# Side-chain swaps in a minibinder against a Hyphomicrobiales glutathione S-transferase domain protein

The target is a glutathione S-transferase domain protein from Hyphomicrobiales.

Target sequence: MKRARLRSSFGASEAAEFSSLVPYIVYKICSADEWRTAEERGEFDGNPDDERDGFVHLSNADQVEGTLEKHFAGRKDLVLIGFDADALPSLRWEPSRRGEMFPHHYGSLPLAAVFSVEPITAPDDGEAAEEA

Starting binder: RELILGRYLPFASPGTVRNRFDLILMRARRFIRFYRRVHGIPVEDSPEMYRVENQSPELVEALREFLREILRQIRTVPEEAKDDIIDQLLEAL

Here is the predicted structure of the unmutated complex.
């Protein structure tokens, strides 16, 4: 695989440094309308849950599906926004109530840190989600 | 000039597309410095150092692979579009 060949041309510490050059991406799910508002303002302030908790809830890539199922079922017109973790000044990985580590950002998310934006589909409400 | 990357980011304004392009470009510059340091090639503090014509063919090949790795993380960019986006990034160096 080409990625493996490029890494294997370096010593171990150099391979680790190379890996740090590739952005690590953390994700926010929001409505297209919330995203449009954030684009106009230049930053994403968070949703009501984020405001209540005092930080913006984010997801690692492998946590996105679970977040959609738990918190966004039946919702439409959603976008998935990827942020370069290195461009987020107040990012921490903190445990949930069940111990799984989630990225949290203490402060608004700057649009300058946005790496990707794509439409995303949540499962339908409980009945449809169980069949999918 | 229109950024090809923007064709694959359907919810992004032109300004947001530019910011993303610039983030990737910054990483390309960091890669050039890393590659040069590792291979004993001088690293200078001039903008001209980053120009693709000032890089060895081996560095350019490695840089294209690195940029392809970054673009793989943008789910909406198909494989067949990556070389064109990379060409724009190289031109912007």
């Amino acid at each position: 695989m080409k990625r493996a060949r490029l890494r294997s041309s370096f010593g171990a510490s150099e391979a680790a440094e190379f890996s740090s050059l590739v952005p690590y991406i953390v994700y926010k799910i929001c409505s297209a309308d919330e995203w449009r508002t954030a684009e106009e303002r230049g930053e994403f302030d968070g949703n009501p849950d984020d405001e209540r908790d005092g930080f913006v809830h984010l997801s690692n890539a492998d946590q996105v599906e679970g977040t959609l199922e738990k918190h966004f079922a039946g919702r439409k017109d959603l976008v998935l926004i990827g942020f370069d973790a290195d461009a987020l000044p107040s990012l921490r990985w903190e445990p949930s109530r069940r111990g799984e580590m989630f990225p949290h950002h203490y402060g608004s998310l700057p649009l300058a840190a946005v790496f990707s934006v794509e439409p995303i589909t949540a499962p339908d409400d409980g009945e449809a989600a169980e069949e999918a | 000039r229109e950024l090809i990357l923007g064709r694959y980011l359907p919810f992004a304004s032109p300004g947001t597309v530019r910011n993303r392009f610039d983030l990737i470009l910054m990483r390309a510059r960091r890669f050039i410095r890393f590659y040069r340091r590792v291979h004993g090639i001088p690293v200078e503090d001039s903008p001209e150092m980053y120009r693709v014509e000032n890089q060895s063919p081996e560095l350019v090949e490695a840089l294209r692979e690195f940029l392809r790795e970054i673009l793989r993380q943008i789910r909406t960019v198909p494989e067949e579009a990556k070389d064109d986006i990379i060409d724009q990034l190289l031109e912007a160096l």

All structures and binding outcomes here are predictions, with no affinity measurements behind them.

## Glycine in place of Phe66

Glycine in place of the binder's Phe66 is expected to weaken binding relative to the starting design, our reference. Phe66, on the third helix, rests against the target's Phe18, Leu21 and Val22. The variant cannot be placed reliably, so its contacts are unknown, but glycine offers this greasy patch no side chain and tends to loosen helices.

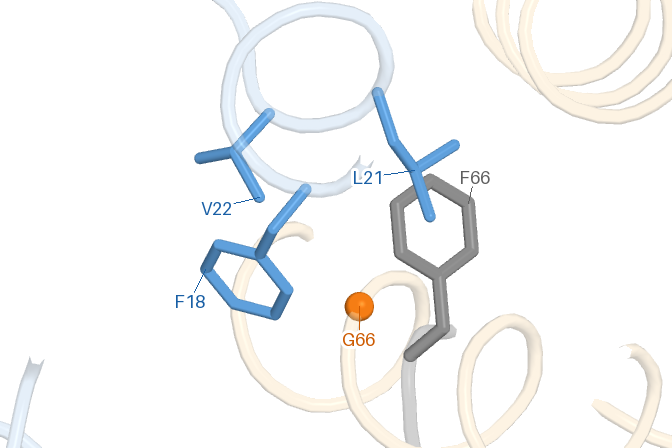
Glycine in place of Phe66 beside target Phe18, Leu21 and Val22, with the old side chain gray, the new residue orange and target residues blue. Throughout, dashed lines are the polar contacts of just the one model drawn; the text counts only contacts that most of the models share.

## Aspartate in place of Phe34

Predicted binding with aspartate in place of Phe34 seems weaker than for the reference. From the binder's second helix, Phe34 covers the target's Phe10, Glu14, Glu17, Phe18 and Leu21. Aspartate keeps only Phe18, and binder Arg37 loses its salt bridge to Glu17. A short, negative side chain probably suits neither the hydrophobic residues nor the glutamates.

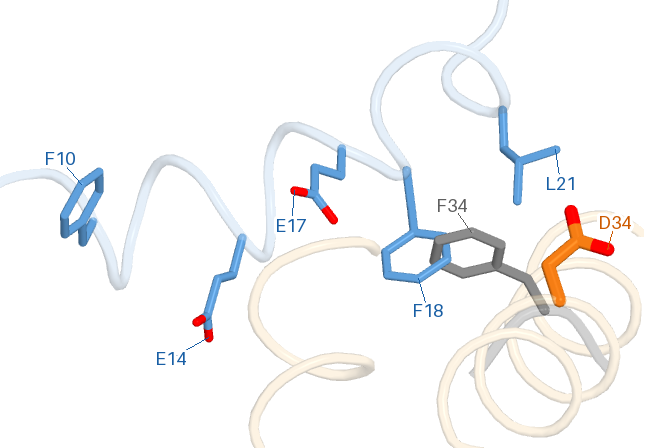
Aspartate in place of Phe34, with target Phe10, Glu14, Glu17, Phe18 and Leu21.

## Tyrosine in place of Phe34

For tyrosine in place of Phe34, the predicted call is reduced binding. The ring still meets the target's Glu17, Phe18 and Leu21 but leaves Phe10 and Glu14, and binder Val38 also loses Phe10. The added hydroxyl may be hard to accommodate, which suggests that aromatic character alone is not enough.

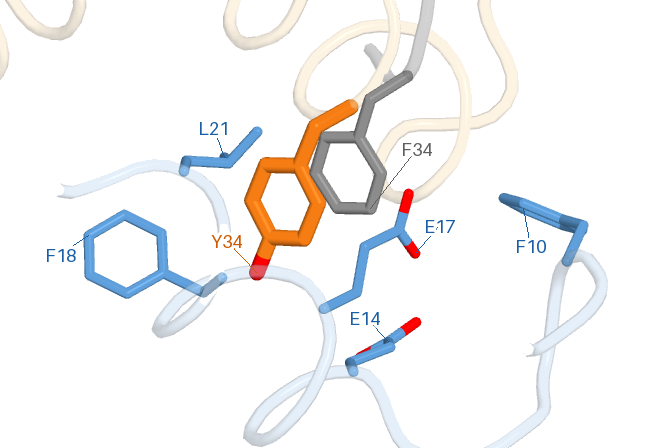
Tyrosine in place of Phe34, with target Phe10, Glu14, Glu17, Phe18 and Leu21.

## Lysine in place of Ile74

Lysine in place of Ile74 is expected to weaken binding. In the loop after the binder's third helix, isoleucine lies against the target's Phe115 and Ser116. No dependable binding geometry emerges for the variant, so I can only infer that a flexible, charged chain covers this strand less well.

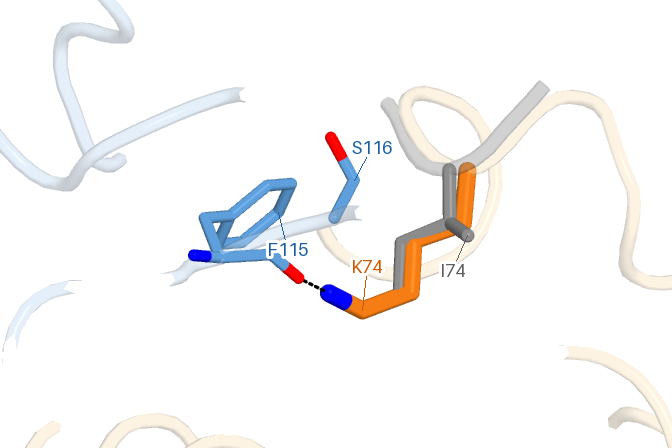
Lysine in place of Ile74, with target Phe115 and Ser116.

## Lysine in place of Pro10

With lysine in place of Pro10, modelled binding seems about level with the reference, which stays unchanged. This binder loop proline only grazes the target's Val117 and Pro119, and lysine finds no lasting partner. Contacts shift elsewhere, but the position itself appears to contribute little.

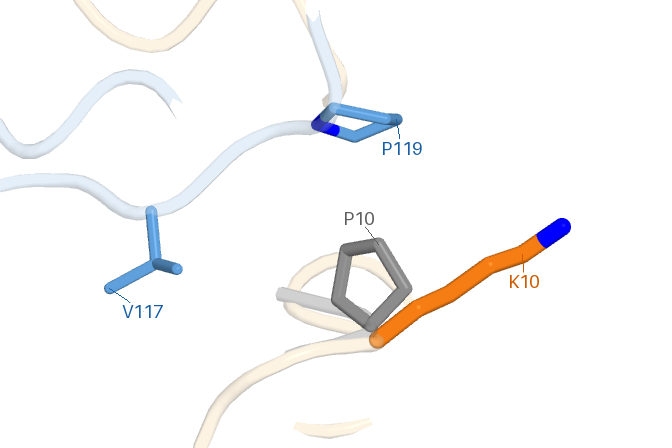
Lysine in place of Pro10, with target Val117 and Pro119.

## Tyrosine in place of Arg75

The prediction for tyrosine in place of Arg75 is reduced binding. This binder loop arginine lies along the target's Glu118 and forms a salt bridge with it. Tyrosine keeps the contact but has no positive charge, the likely source of the penalty.

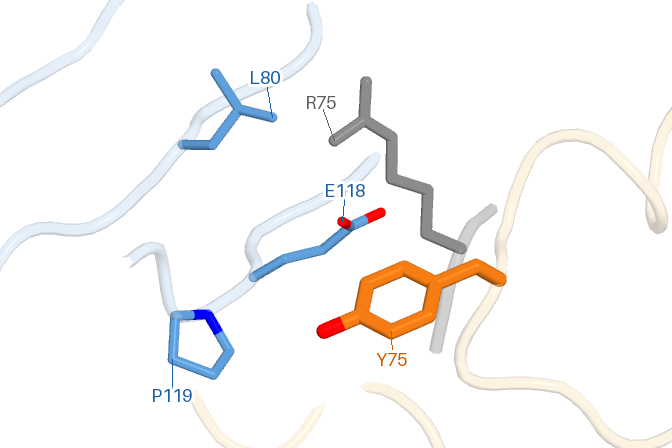
Tyrosine in place of Arg75, with target Leu80, Glu118 and Pro119.

## Valine in place of Phe66

Valine in place of Phe66 is expected to weaken binding. It reaches the target's Phe18 but not Leu21 or Val22. Binder Ile70 picks up Val22, while binder Phe34 loses Leu21. Valine is hydrophobic, but probably too short to span the patch.

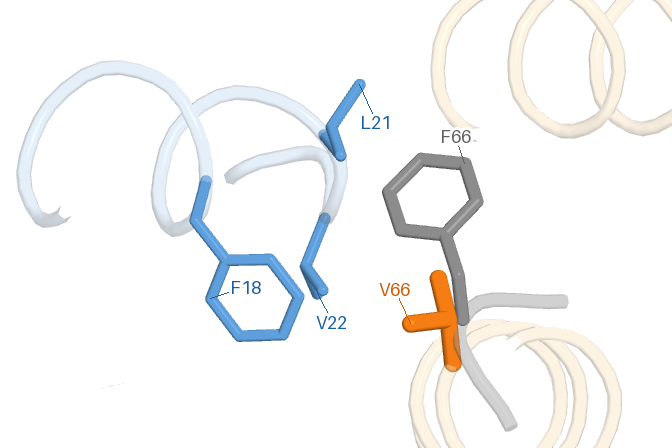
Valine in place of Phe66, with target Phe18, Leu21 and Val22.

## Methionine in place of Phe66

Computed binding for methionine in place of Phe66 comes out below the reference. Methionine holds the target's Val22 while giving up Phe18 and Leu21. Farther away, binder Ser13 loses its hydrogen bonds to target Glu39. Taken with glycine and valine, this suggests that the site needs the breadth of a ring.

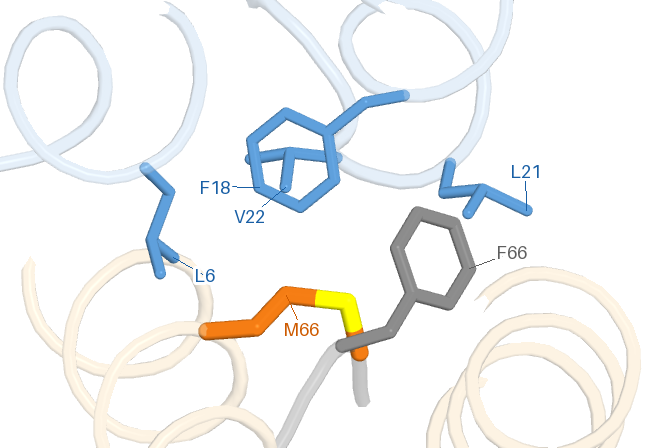
Methionine in place of Phe66, with target Leu6, Phe18, Leu21 and Val22.

## Phenylalanine in place of Arg37

For phenylalanine in place of Arg37, the predicted call is reduced binding. Arg37, on the binder's second helix, pairs with the target's Glu17, whereas phenylalanine settles on nothing. The salt bridge from binder Glu69 to target Arg3 also disappears. The swap apparently gives up a useful charge pair with no packing in return.

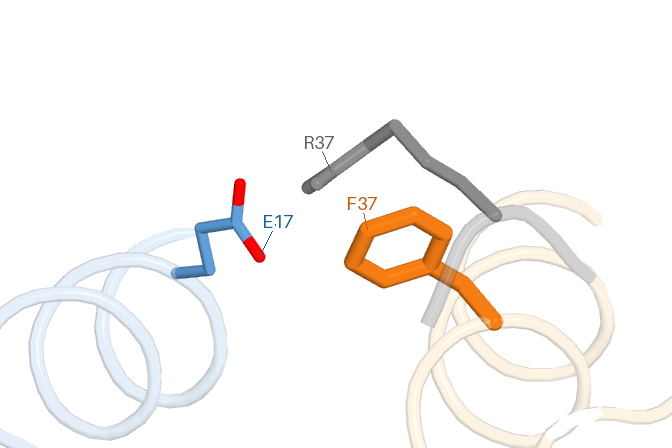
Phenylalanine in place of Arg37, with target Glu17.

## Alanine in place of Leu23

Alanine in place of Leu23 is expected to improve binding, and this variant becomes the reference. Leucine, on the binder's second helix, only brushes the target's Ala112, Ala113 and Val114, and alanine makes no persistent contact. Elsewhere, binder Arg72 is no longer near the like-charged target Arg3, and binder Ile74 loses Ser116. These changes don't clearly explain the gain, though alanine does favor helices.

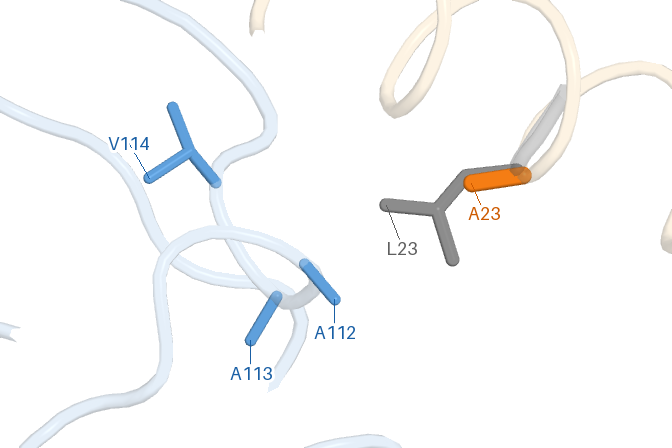
Alanine in place of Leu23, with target Ala112, Ala113 and Val114.

## Tyrosine in place of Arg27

With tyrosine in place of Arg27, predicted binding seems weaker than for the new reference. From the binder's second helix, arginine bridges to the target's Asp84 and Asp86, hydrogen-bonds to the Leu21 backbone and leans on Pro23. Tyrosine touches Leu21, Pro23 and Asp84 and hydrogen-bonds to Asp84. That neutral bond probably cannot replace a positive charge between the aspartates.

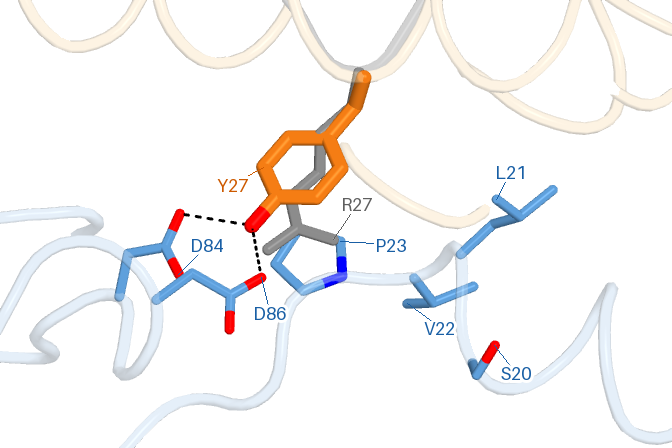
Tyrosine in place of Arg27, with target Leu21, Pro23, Asp84 and Asp86.

## Methionine in place of Arg27

The computed call for methionine in place of Arg27 is reduced binding. Methionine retains the contact with target Pro23 but none of the polar interactions. As with tyrosine, the result points to arginine's charged tip as the valuable part.

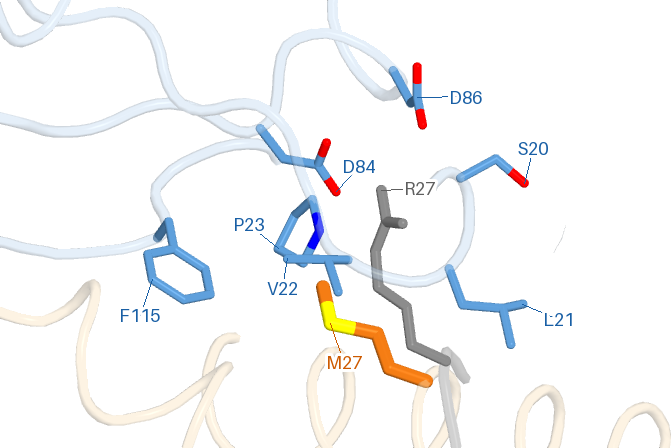
Methionine in place of Arg27, with target Leu21, Pro23, Asp84 and Asp86.

## Methionine in place of Gln73

Methionine in place of Gln73 is expected to improve binding, so it joins Ala23 in the reference. At the end of the binder's third helix, glutamine hydrogen-bonds to the backbone of target Pro23 and touches Phe115. Methionine drops that bond and nestles against Pro23, Ile25 and Phe115. In such nonpolar surroundings, the extra packing plausibly outweighs the hydrogen bond.

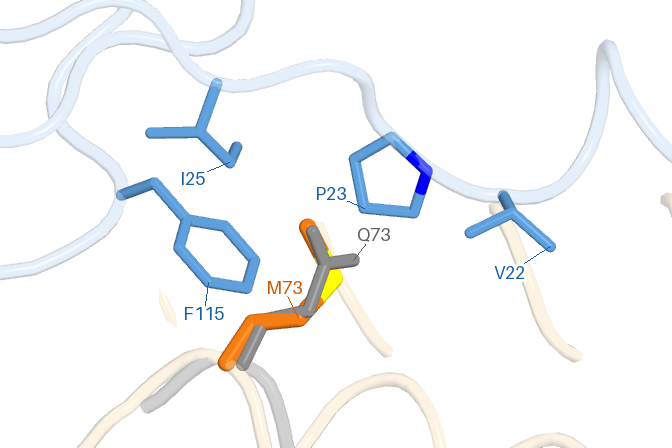
Methionine in place of Gln73, with target Val22, Pro23, Ile25 and Phe115.

## Isoleucine in place of Arg75

Modelled binding with isoleucine in place of Arg75 falls below the updated reference. Like tyrosine, isoleucine touches the target's Glu118 without forming a salt bridge. Binder Phe11 also trades target Pro119 for Trp35, but the missing charge is the simpler explanation.

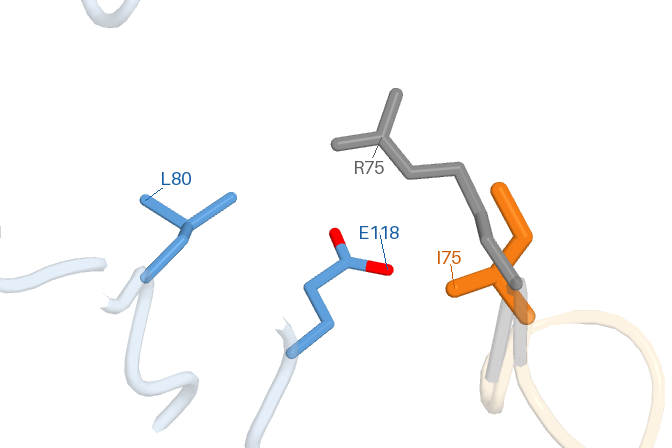
Isoleucine in place of Arg75, with target Leu80 and Glu118.

## Tryptophan in place of Arg75

For tryptophan in place of Arg75, the predicted call is greatly reduced binding. The indole reaches the target's Leu80 as well as Glu118, yet the salt bridge is again absent. The contacts don't show why this drop is so much steeper, though the ring's bulk may be awkward here.

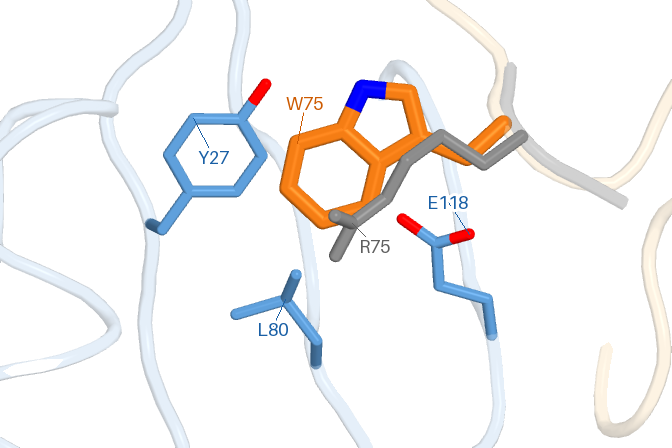
Tryptophan in place of Arg75, with target Tyr27, Leu80 and Glu118.

## Lysine in place of Arg20

Lysine in place of Arg20 is expected to weaken binding. In the reference, this arginine on the binder's second helix lies across the target's Val114 and Phe115 and hydrogen-bonds to the Val114 backbone. Lysine keeps only the Phe115 contact. Preserving the charge seems insufficient when coverage of Val114 is lost.

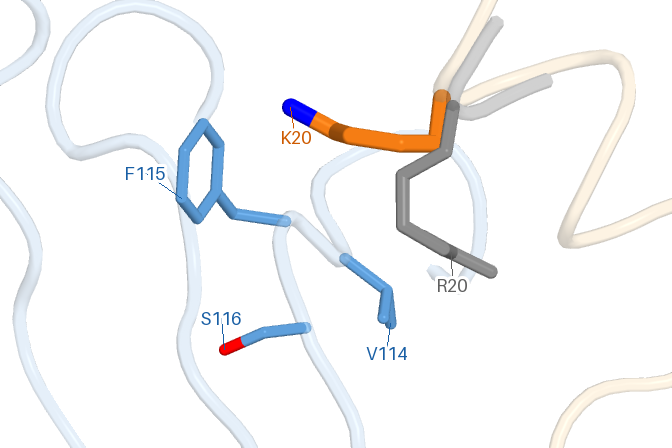
Lysine in place of Arg20, with target Val114, Phe115 and Ser116.

## Lysine in place of Thr16

With lysine in place of Thr16, predicted binding seems far weaker than for the reference. Threonine, early in the binder's second helix, hydrogen-bonds to the target's Glu39. Lysine forms a salt bridge there instead, but binder Phe11 loses its backbone hydrogen bond to target Trp35. The longer chain may displace the adjoining binder loop, costing more than the charge pair returns.

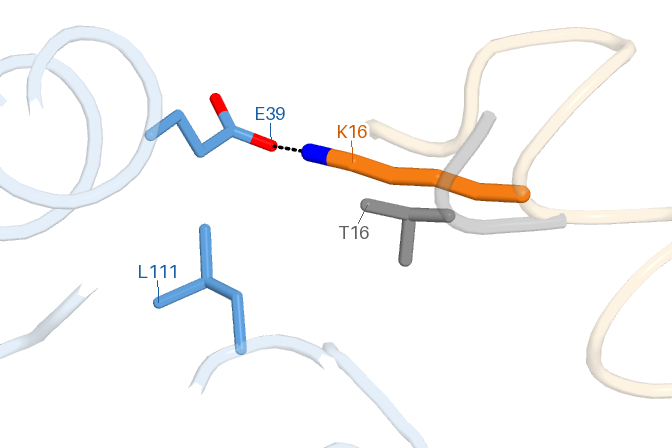
Lysine in place of Thr16, with target Glu39 and Leu111.

## Isoleucine in place of Arg20

For isoleucine in place of Arg20, the predicted call is greatly enhanced binding, and the swap is kept. Isoleucine gives up the backbone hydrogen bond but, unlike lysine, covers both Val114 and Phe115 on the target. Binder Thr16 now meets target Trp35, binder Ile24 meets Phe115 and binder Ile70 meets Val22, although binder Phe11 leaves Val117 and binder Met73 leaves Phe115. A compact, uncharged side chain probably lets the helix sit more snugly on this hydrophobic surface.

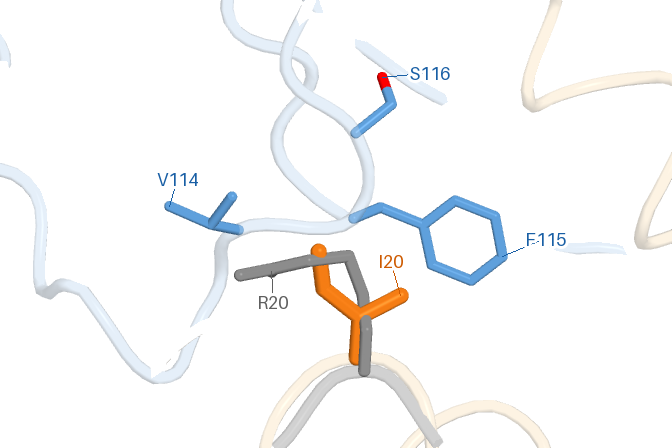
Isoleucine in place of Arg20, with target Val114, Phe115 and Ser116.

## What this target wants from a binder

The best design combines Ile20, Ala23 and Met73. Its interface is modelled with confidence, and it is predicted to bind far better than the starting design.

Final binder: RELILGRYLPFASPGTVRNIFDAILMRARRFIRFYRRVHGIPVEDSPEMYRVENQSPELVEALREFLREILRMIRTVPEEAKDDIIDQLLEAL

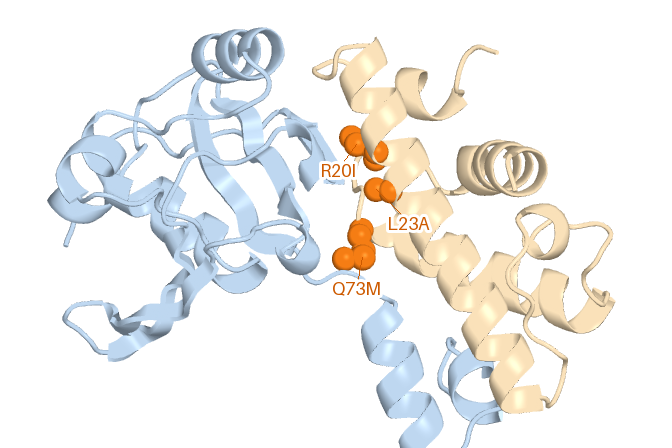
The whole final complex, with the target pale blue, the binder pale orange and the side chains that differ from the start as orange spheres.

The predictions favor nonpolar side chains on two target surfaces. Around the target's Phe18 and Leu21, keep phenylalanine at binder positions 34 and 66, where even tyrosine and methionine, respectively, fall short. Across the target's Pro23, Ile25, Val114 and Phe115, the preferred binder residues are Ile20, Met73 and Ile74. Binder Phe11 and Phe31 also pack against the target, though neither is tested by a swap.

The target's acidic residues are best met by arginines: binder Arg27 at Asp84 and Asp86, Arg37 at Glu17, and Arg75 at Glu118. Target Glu39 is the exception, where the models prefer hydrogen bonds from the binder's small Ser13 and Thr16 to a salt bridge from lysine at 16. At the fringe, binder position 23 does better as alanine, and position 10 tolerates lysine.

The predictions argue against shrinking the tested phenylalanines, replacing those paired arginines with neutral residues (especially tryptophan at 75), and putting lysine at binder positions 16, 20 or 74.